# Designing a minibinder against a fasciclin domain

How can a small helical binder cover exposed methionine, leucine and phenylalanine side chains while also satisfying the polar groups beside them? That is the problem posed by this site on a fasciclin domain protein from Euryarchaeota. Structures and outcomes alike are computed predictions, untested by experiment.

Target sequence: MKNIIETILDMGNFNTFVEAVKIASLKDFLTSTGPLTVFVPQDSAFASIDEEELNSLLKNNAKLEETLKFHIVSGKYTISDLIKIAEMKKEEKNKLTTLNGKEVALSPTILCFCANDLETVKLENSTVLMPDISCSNGILHVMDKVLIPK

Starting binder, 92 residues: SPISFEQFLYFLAVVASLSPEQGRQLLKTFFNYAGFSEEDRDVMLEGYDLLAEKGLSKEEWKRVFKRLEEEFKREGFSPELFKRVVVEAVNQ

The predicted pose of the binder on its target:
């Protein structure tokens, strides 16, 4: 079974995320024993960031590292685990602490209702599109937007 | 194919809720993850492109998903079967 980095390279369409990981020197961490949960924005997700802001972010290694760590949680969280957390009634209970020490808020949402309503989760304003990608050192979830810490 | 038709239909439903550009990109990512050949990926993306271009209503999508599920259960999952069902659906 491939680790997180090998998996995103094999899947393709994560070129901006991979470049960011290299710039921030997080490749070795993302190949560590884990377990890790990584919320990976696909290339189109970076359209949510204006071009000037994205370029500035990619040139600031410290801020880029903080932003990338906001996409990483220690432990293994399946989509079922995330939905349970997102459905908690108390506001402070529907959050995960990310690797940069900041919390991300989870809320339940519904994608597509063509055949059936598809339950998924939002992290802030970003939606999990392709969940539960198993890796040797954790689990990946593909996101529609980039998570930006405040 | 390393995936079930249920998994394929799940991801097709996800991409149906997105813009055509975002949906196509996610579907390509899914096909690479699933390990389809380049030829099979091209066939399946052509089928998706026909659906996206047609601009189906919710009711039309429900009928397409039901038809796909029936055919895949009967004949097994294949890219050619997917495209064939889609071509029939968009020509009605």
């Amino acid at each position: 079974m491939k680790n997180i980095i090998e998996t995103i390279l094999d899947m393709g369409n994560f070129n901006t995320f991979v470049e960011a990981v290299k710039i921030a020197s997080l490749k070795d961490f993302l190949t560590s024993t884990g377990p890790l949960t990584v919320f990976v924005p696909q290339d189109s997700a970076f359209a949510s960031i204006d071009e000037e802001e994205l370029n500035s972010l990619l040139k600031n290694n410290a801020k880029l590292e903080e932003t990338l760590k906001f996409h990483i949680v220690s432990g293994k969280y399946t989509i079922s685990d995330l939905i349970k957390i997102a459905e908690m009634k108390k506001e402070e209970k529907n959050k995960l602490t990310t690797l940069n020490g900041k919390e991300v808020a989870l809320s339940p949402t519904i994608l597509c209702f063509c055949a059936n309503d598809l339950e998924t989760v939002k992290l802030e304003n970003s939606t999990v599109l392709m969940p539960d990608i198993s890796c040797s050192n954790g689990i990946l979830h593909v996101m529609d937007k980039v998570l930006i810490p405040k | 194919s390393p995936i079930s038709f249920e998994q394929f239909l799940y991801f097709l439903a996800v991409v149906a809720s997105l813009s055509p550009e975002q949906g196509r990109q996610l579907l390509k990512t899914f096909f690479n993850y699933a390990g389809f050949s380049e030829e099979d990926r091209d066939v399946m993306l052509e089928g998706y492109d026909l659906l996206a271009e047609k601009g189906l209503s919710k009711e039309e999508w429900k009928r397409v998903f039901k038809r796909l599920e029936e055919e895949f259960k009967r004949e097994g999952f294949s890219p050619e079967l997917f495209k064939r069902v889609v071509v029939e659906a968009v020509n009605q």

Every substitution is in the binder, and each variant is made from the running best and compared with it.

## Variant 1

Problem: Binder Tyr10 touches target Leu118, Val14 touches target Leu111 and Leu129, and Phe30 touches target Met130. What do Y10R, V14K and F30H do?

Solution: The variant ranks far worse, and no reliable complex is predicted. Charged and polar groups probably suit this greasy surface poorly, though no single substitution can be blamed.

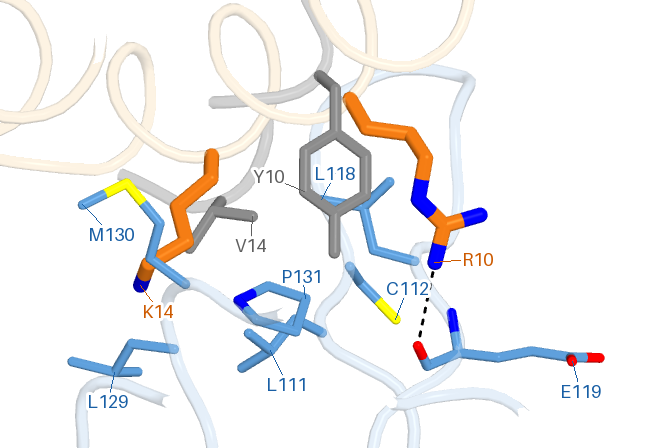
V14K and Y10R near target Leu111, Leu118 and Leu129, with old side chains gray, new ones orange and target residues blue. The close-ups each come from a single predicted structure, whose polar contacts are dashed; the text follows the consensus of the predictions, so the two can differ.

## Variant 2

Problem: Binder Phe11 rests on target Met130, and Ala13 on target Cys112. How do F11Y and A13I fare?

Solution: The ranking is essentially unchanged, so neither is kept. Tyr11 retains the Met130 contact, while Ile13 meets target Asn116 and Leu118 instead of Cys112. A preserved aromatic ring and an exchange of contacts plausibly leave the balance even.

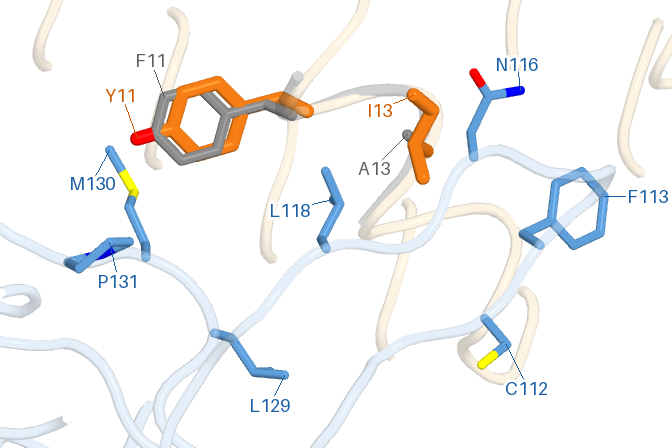
A13I and F11Y with target Cys112, Asn116, Leu118 and Met130.

## Variant 3

Problem: In binder helix 2, Leu26 touches target Gln42, Leu129 and Met130, while Tyr33 touches target Met11, Met130 and Ile133. What follows from L26I and Y33D?

Solution: This pair ranks far worse, with no dependable placement. Aspartate probably pays a price for putting charge among nonpolar side chains, and isoleucine's different branching may add to it.

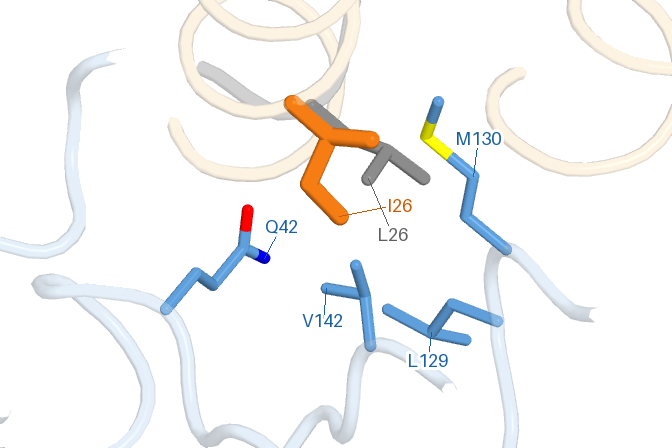
L26I laid onto the earlier design's pose, beside target Gln42, Leu129 and Met130.

## Variant 4

Problem: Binder Leu26 and Tyr33 both contact target Met130. What happens with L26P and Y33D?

Solution: The result ranks far worse, and its binding geometry is uncertain. Besides the aspartate's likely cost, proline lacks a backbone NH and may disrupt helix 2.

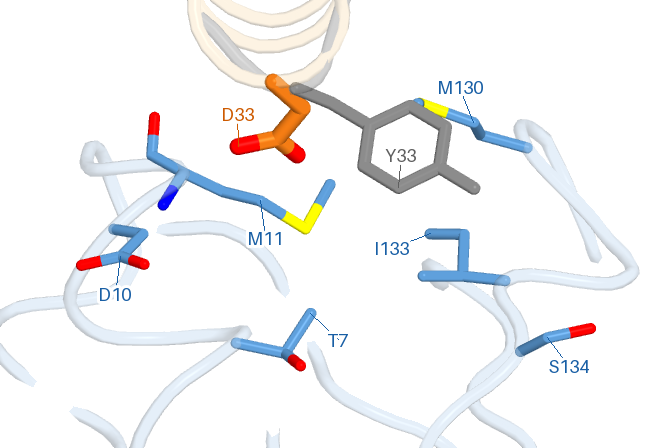
Y33D laid onto the earlier design's pose, near target Met11, Met130 and Ile133.

## Variant 5

Problem: Binder Tyr10 meets target Leu118, and Leu26 meets target Gln42, Leu129 and Met130. How do Y10M and L26I compare?

Solution: They rank far worse and yield no trustworthy complex. Both new residues are nonpolar, which suggests that shape matters as well as hydrophobicity.

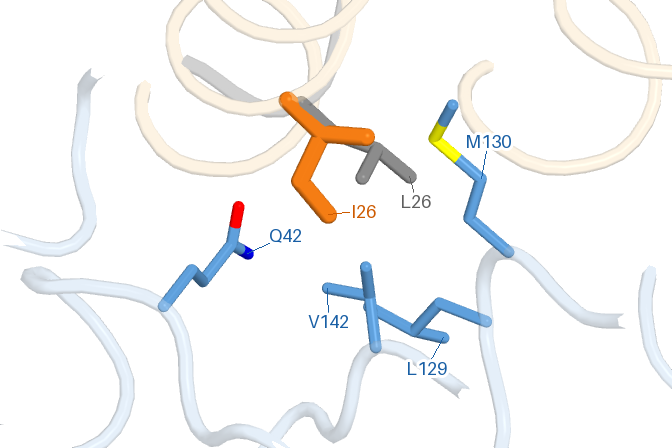
L26I overlaid on the earlier design's pose, with target Leu129, Met130 and Val142.

## Variant 6

Problem: Binder Leu26 and Tyr33 share target Met130, and the tyrosine also reaches target Met11 and Ile133. What do L26S and Y33I bring?

Solution: The design ranks far worse and cannot be placed reliably. Both side chains shrink, probably covering less of the target's nonpolar surface.

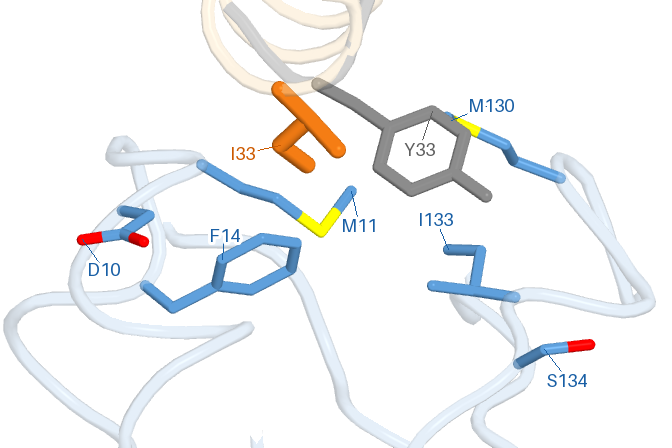
Y33I overlaid on the earlier design's pose, with target Met11, Met130 and Ile133.

## Variant 7

Problem: Binder Thr29 touches target Met11 and Phe14 and hydrogen-bonds to Asn13. In binder helix 4, Lys58 lies against target Phe113. What about T29H and K58L?

Solution: Together they rank far worse. Histidine may fit poorly in threonine's space, but without a credible complex the cause remains open.

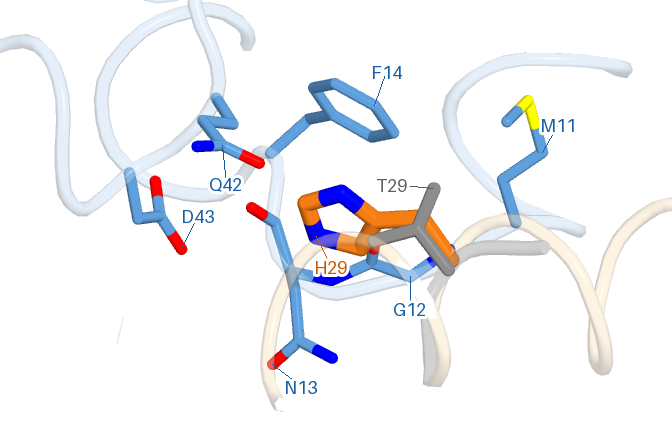
T29H beside target Met11, Asn13 and Phe14.

## Variant 8

Problem: Binder Tyr10 touches target Leu118, Ser17 touches target Cys112, and Gln25 hydrogen-bonds to target Ser44 and, through its backbone, Asn13. What is the effect of Y10T, S17T and Q25D?

Solution: The variant ranks better and becomes the running best. Thr10 has no lasting contact, Thr17 meets target Phe113, and binder Val14 now reaches target Leu118. Asp25 hydrogen-bonds to both the side chain and backbone of target Ser44. That serine lies near the start of a helix, where free NH groups often favor a carboxylate. This may explain the gain, although no substitution is isolated.

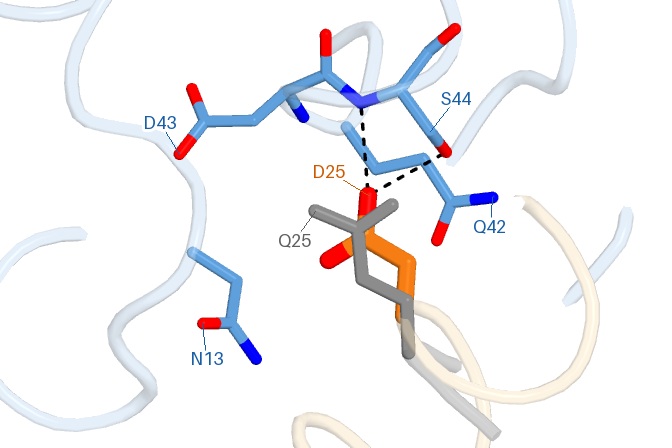
Q25D with target Asn13, Gln42, Asp43 and Ser44.

## Variant 9

Problem: Binder Glu21 now touches target Ser44, and Leu26 touches target Gln42 and Leu129. How do E21V and L26F fare?

Solution: They rank worse. Val21 only grazes Ser44, while Phe26 lies against target Leu129 and Met130 and keeps its backbone hydrogen bond to Gln42. The weaker Ser44 contact or the ring's bulk could be responsible.

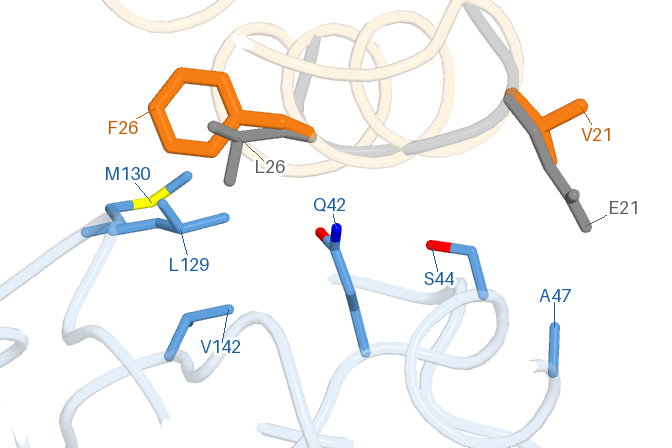
L26F and E21V near target Gln42, Ser44, Leu129 and Met130.

## Variant 10

Problem: Binder Leu9 brushes target Asn116, and Leu26 sits against target Gln42 and Leu129. What do L9K and L26M do?

Solution: The pair ranks far worse, leaving the docking uncertain. Lysine might disturb the binder's own packing, or flexible methionine might fill leucine's place poorly.

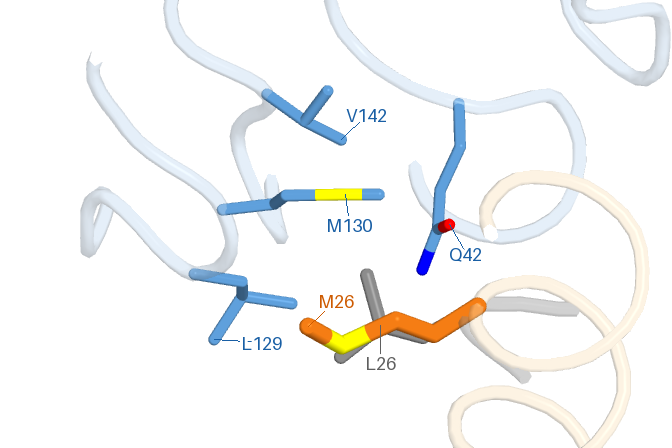
L26M beside target Gln42, Leu129 and Met130.

## Variant 11

Problem: Binder Phe11 contacts target Met130, Leu26 contacts target Gln42 and Leu129, and Trp61 contacts target Phe113. What comes of F11M, L26I and W61T?

Solution: This combination ranks worse. Met11 and Ile26 both touch Met130, but binder Thr61 and Thr17 no longer hold Phe113. Uncovering that ring is a plausible cost.

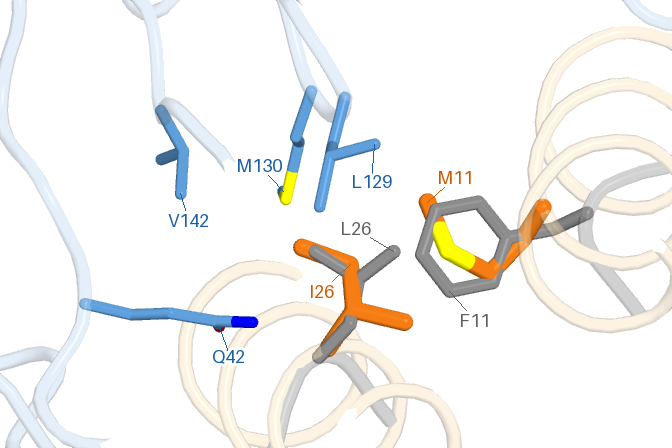
L26I and F11M with target Gln42, Leu129 and Met130.

## Variant 12

Problem: Binder Val14 touches target Leu118, and Thr29 touches target Met11 and Phe14. What happens with V14I and T29I?

Solution: The design ranks better, and both substitutions carry forward. Ile14 keeps Leu118, Ile29 meets target Asn13 and Phe14, and binder Gln22 gains hydrogen bonds to target Gln42 and Ser44. Slightly larger nonpolar side chains probably fill the interface more fully, though the credit cannot be divided.

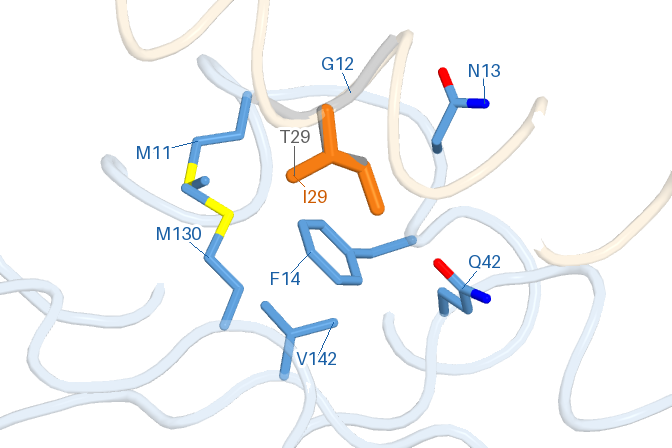
T29I near target Met11, Asn13, Phe14 and Val142.

## Variant 13

Problem: Binder Leu26 rests on target Leu129 and Met130, and Phe65 on target Phe113 and Cys114. How do L26A and F65I compare?

Solution: They rank far worse. Ile65 keeps its partners, whereas Ala26 retains only the backbone hydrogen bond to target Gln42. Losing leucine's nonpolar contacts is the likelier cause.

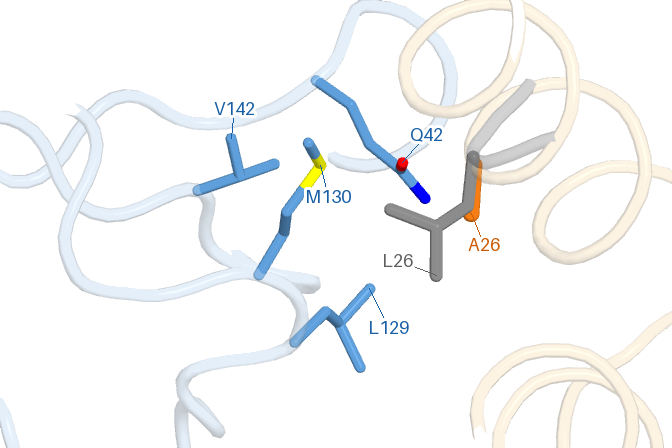
L26A with target Gln42, Leu129 and Met130.

## Variant 14

Problem: Binder Ala16 touches target Phe113, while Asp25 hydrogen-bonds to target Asn13, Ser44 and the backbone of Asp43 and Ser44. What follows from A16R and D25H?

Solution: The variant ranks far worse, with no convincing bound arrangement. Histidine probably cannot reproduce the carboxylate's hydrogen bonds, and arginine may crowd Phe113.

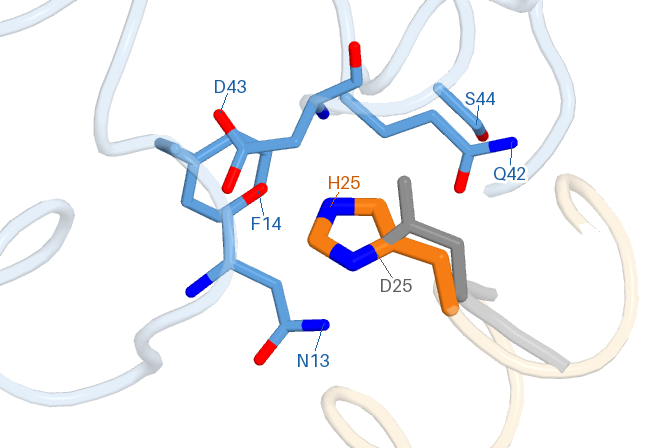
D25H laid onto the earlier design's pose, near target Asn13, Asp43 and Ser44.

## Variant 15

Problem: Binder Thr10 has no persistent target partner, and Lys28 touches target Asn13. What do T10K and K28Q do?

Solution: The pair ranks better and is kept. Gln28 adds a hydrogen bond to Asn13, and Lys10 lightly brushes target Asn116 and Asp117. Pairing of the amides may help, as may attraction between lysine and aspartate.

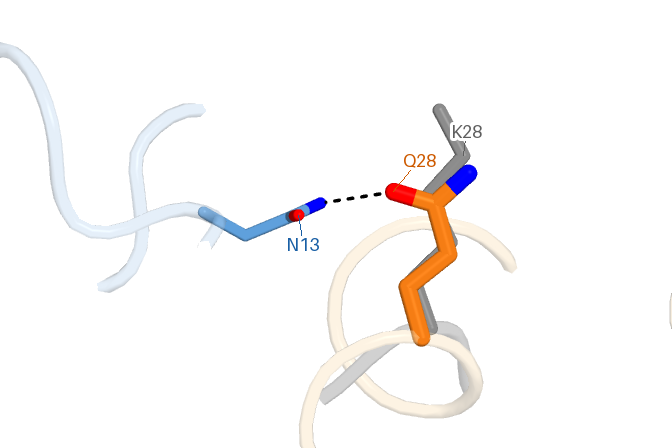
K28Q beside target Asn13.

## What this target wants

Variant 15 is the overall best, carrying Y10K, V14I, S17T, Q25D, K28Q and T29I relative to the start. It ranks far better than the starting design, and its interface is predicted with confidence.

Final sequence: SPISFEQFLKFLAIVATLSPEQGRDLLQIFFNYAGFSEEDRDVMLEGYDLLAEKGLSKEEWKRVFKRLEEEFKREGFSPELFKRVVVEAVNQ

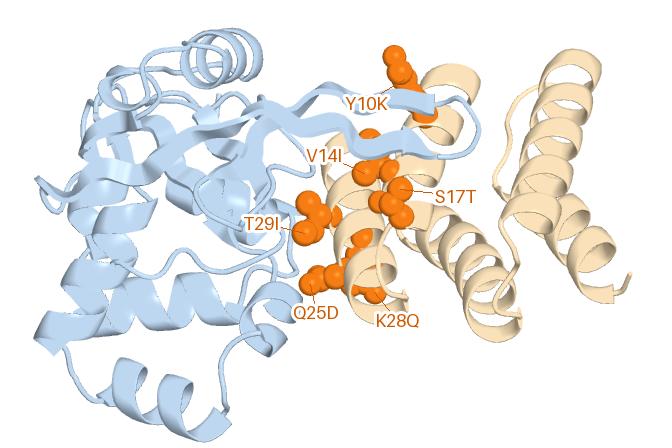
The final complex, with the target pale blue, the binder pale orange and side chains that differ from the start as orange spheres.

The predictions favor a nonpolar center, with binder Phe11, Leu26, Phe30 and Tyr33 around target Met130. Next to it, they favor branched aliphatic residues: Ile14 against target Leu118, and Ile29 against target Met11, Phe14 and Val142. Binder Ala16, Thr17, Lys58, Trp61 and Phe65 cover target Phe113.

At the polar edge, they favor a carboxylate at binder position 25 for target Asn13, Ser44 and the Asp43 backbone, and an amide at position 28 for Asn13.

They disfavor charge in the nonpolar center, histidine at positions 25 or 29, and loss of the ring at 33. Every variant replacing Leu26 ranks worse or far worse, even with another hydrophobic residue. Because substitutions always come in combination, each of these preferences remains an inference.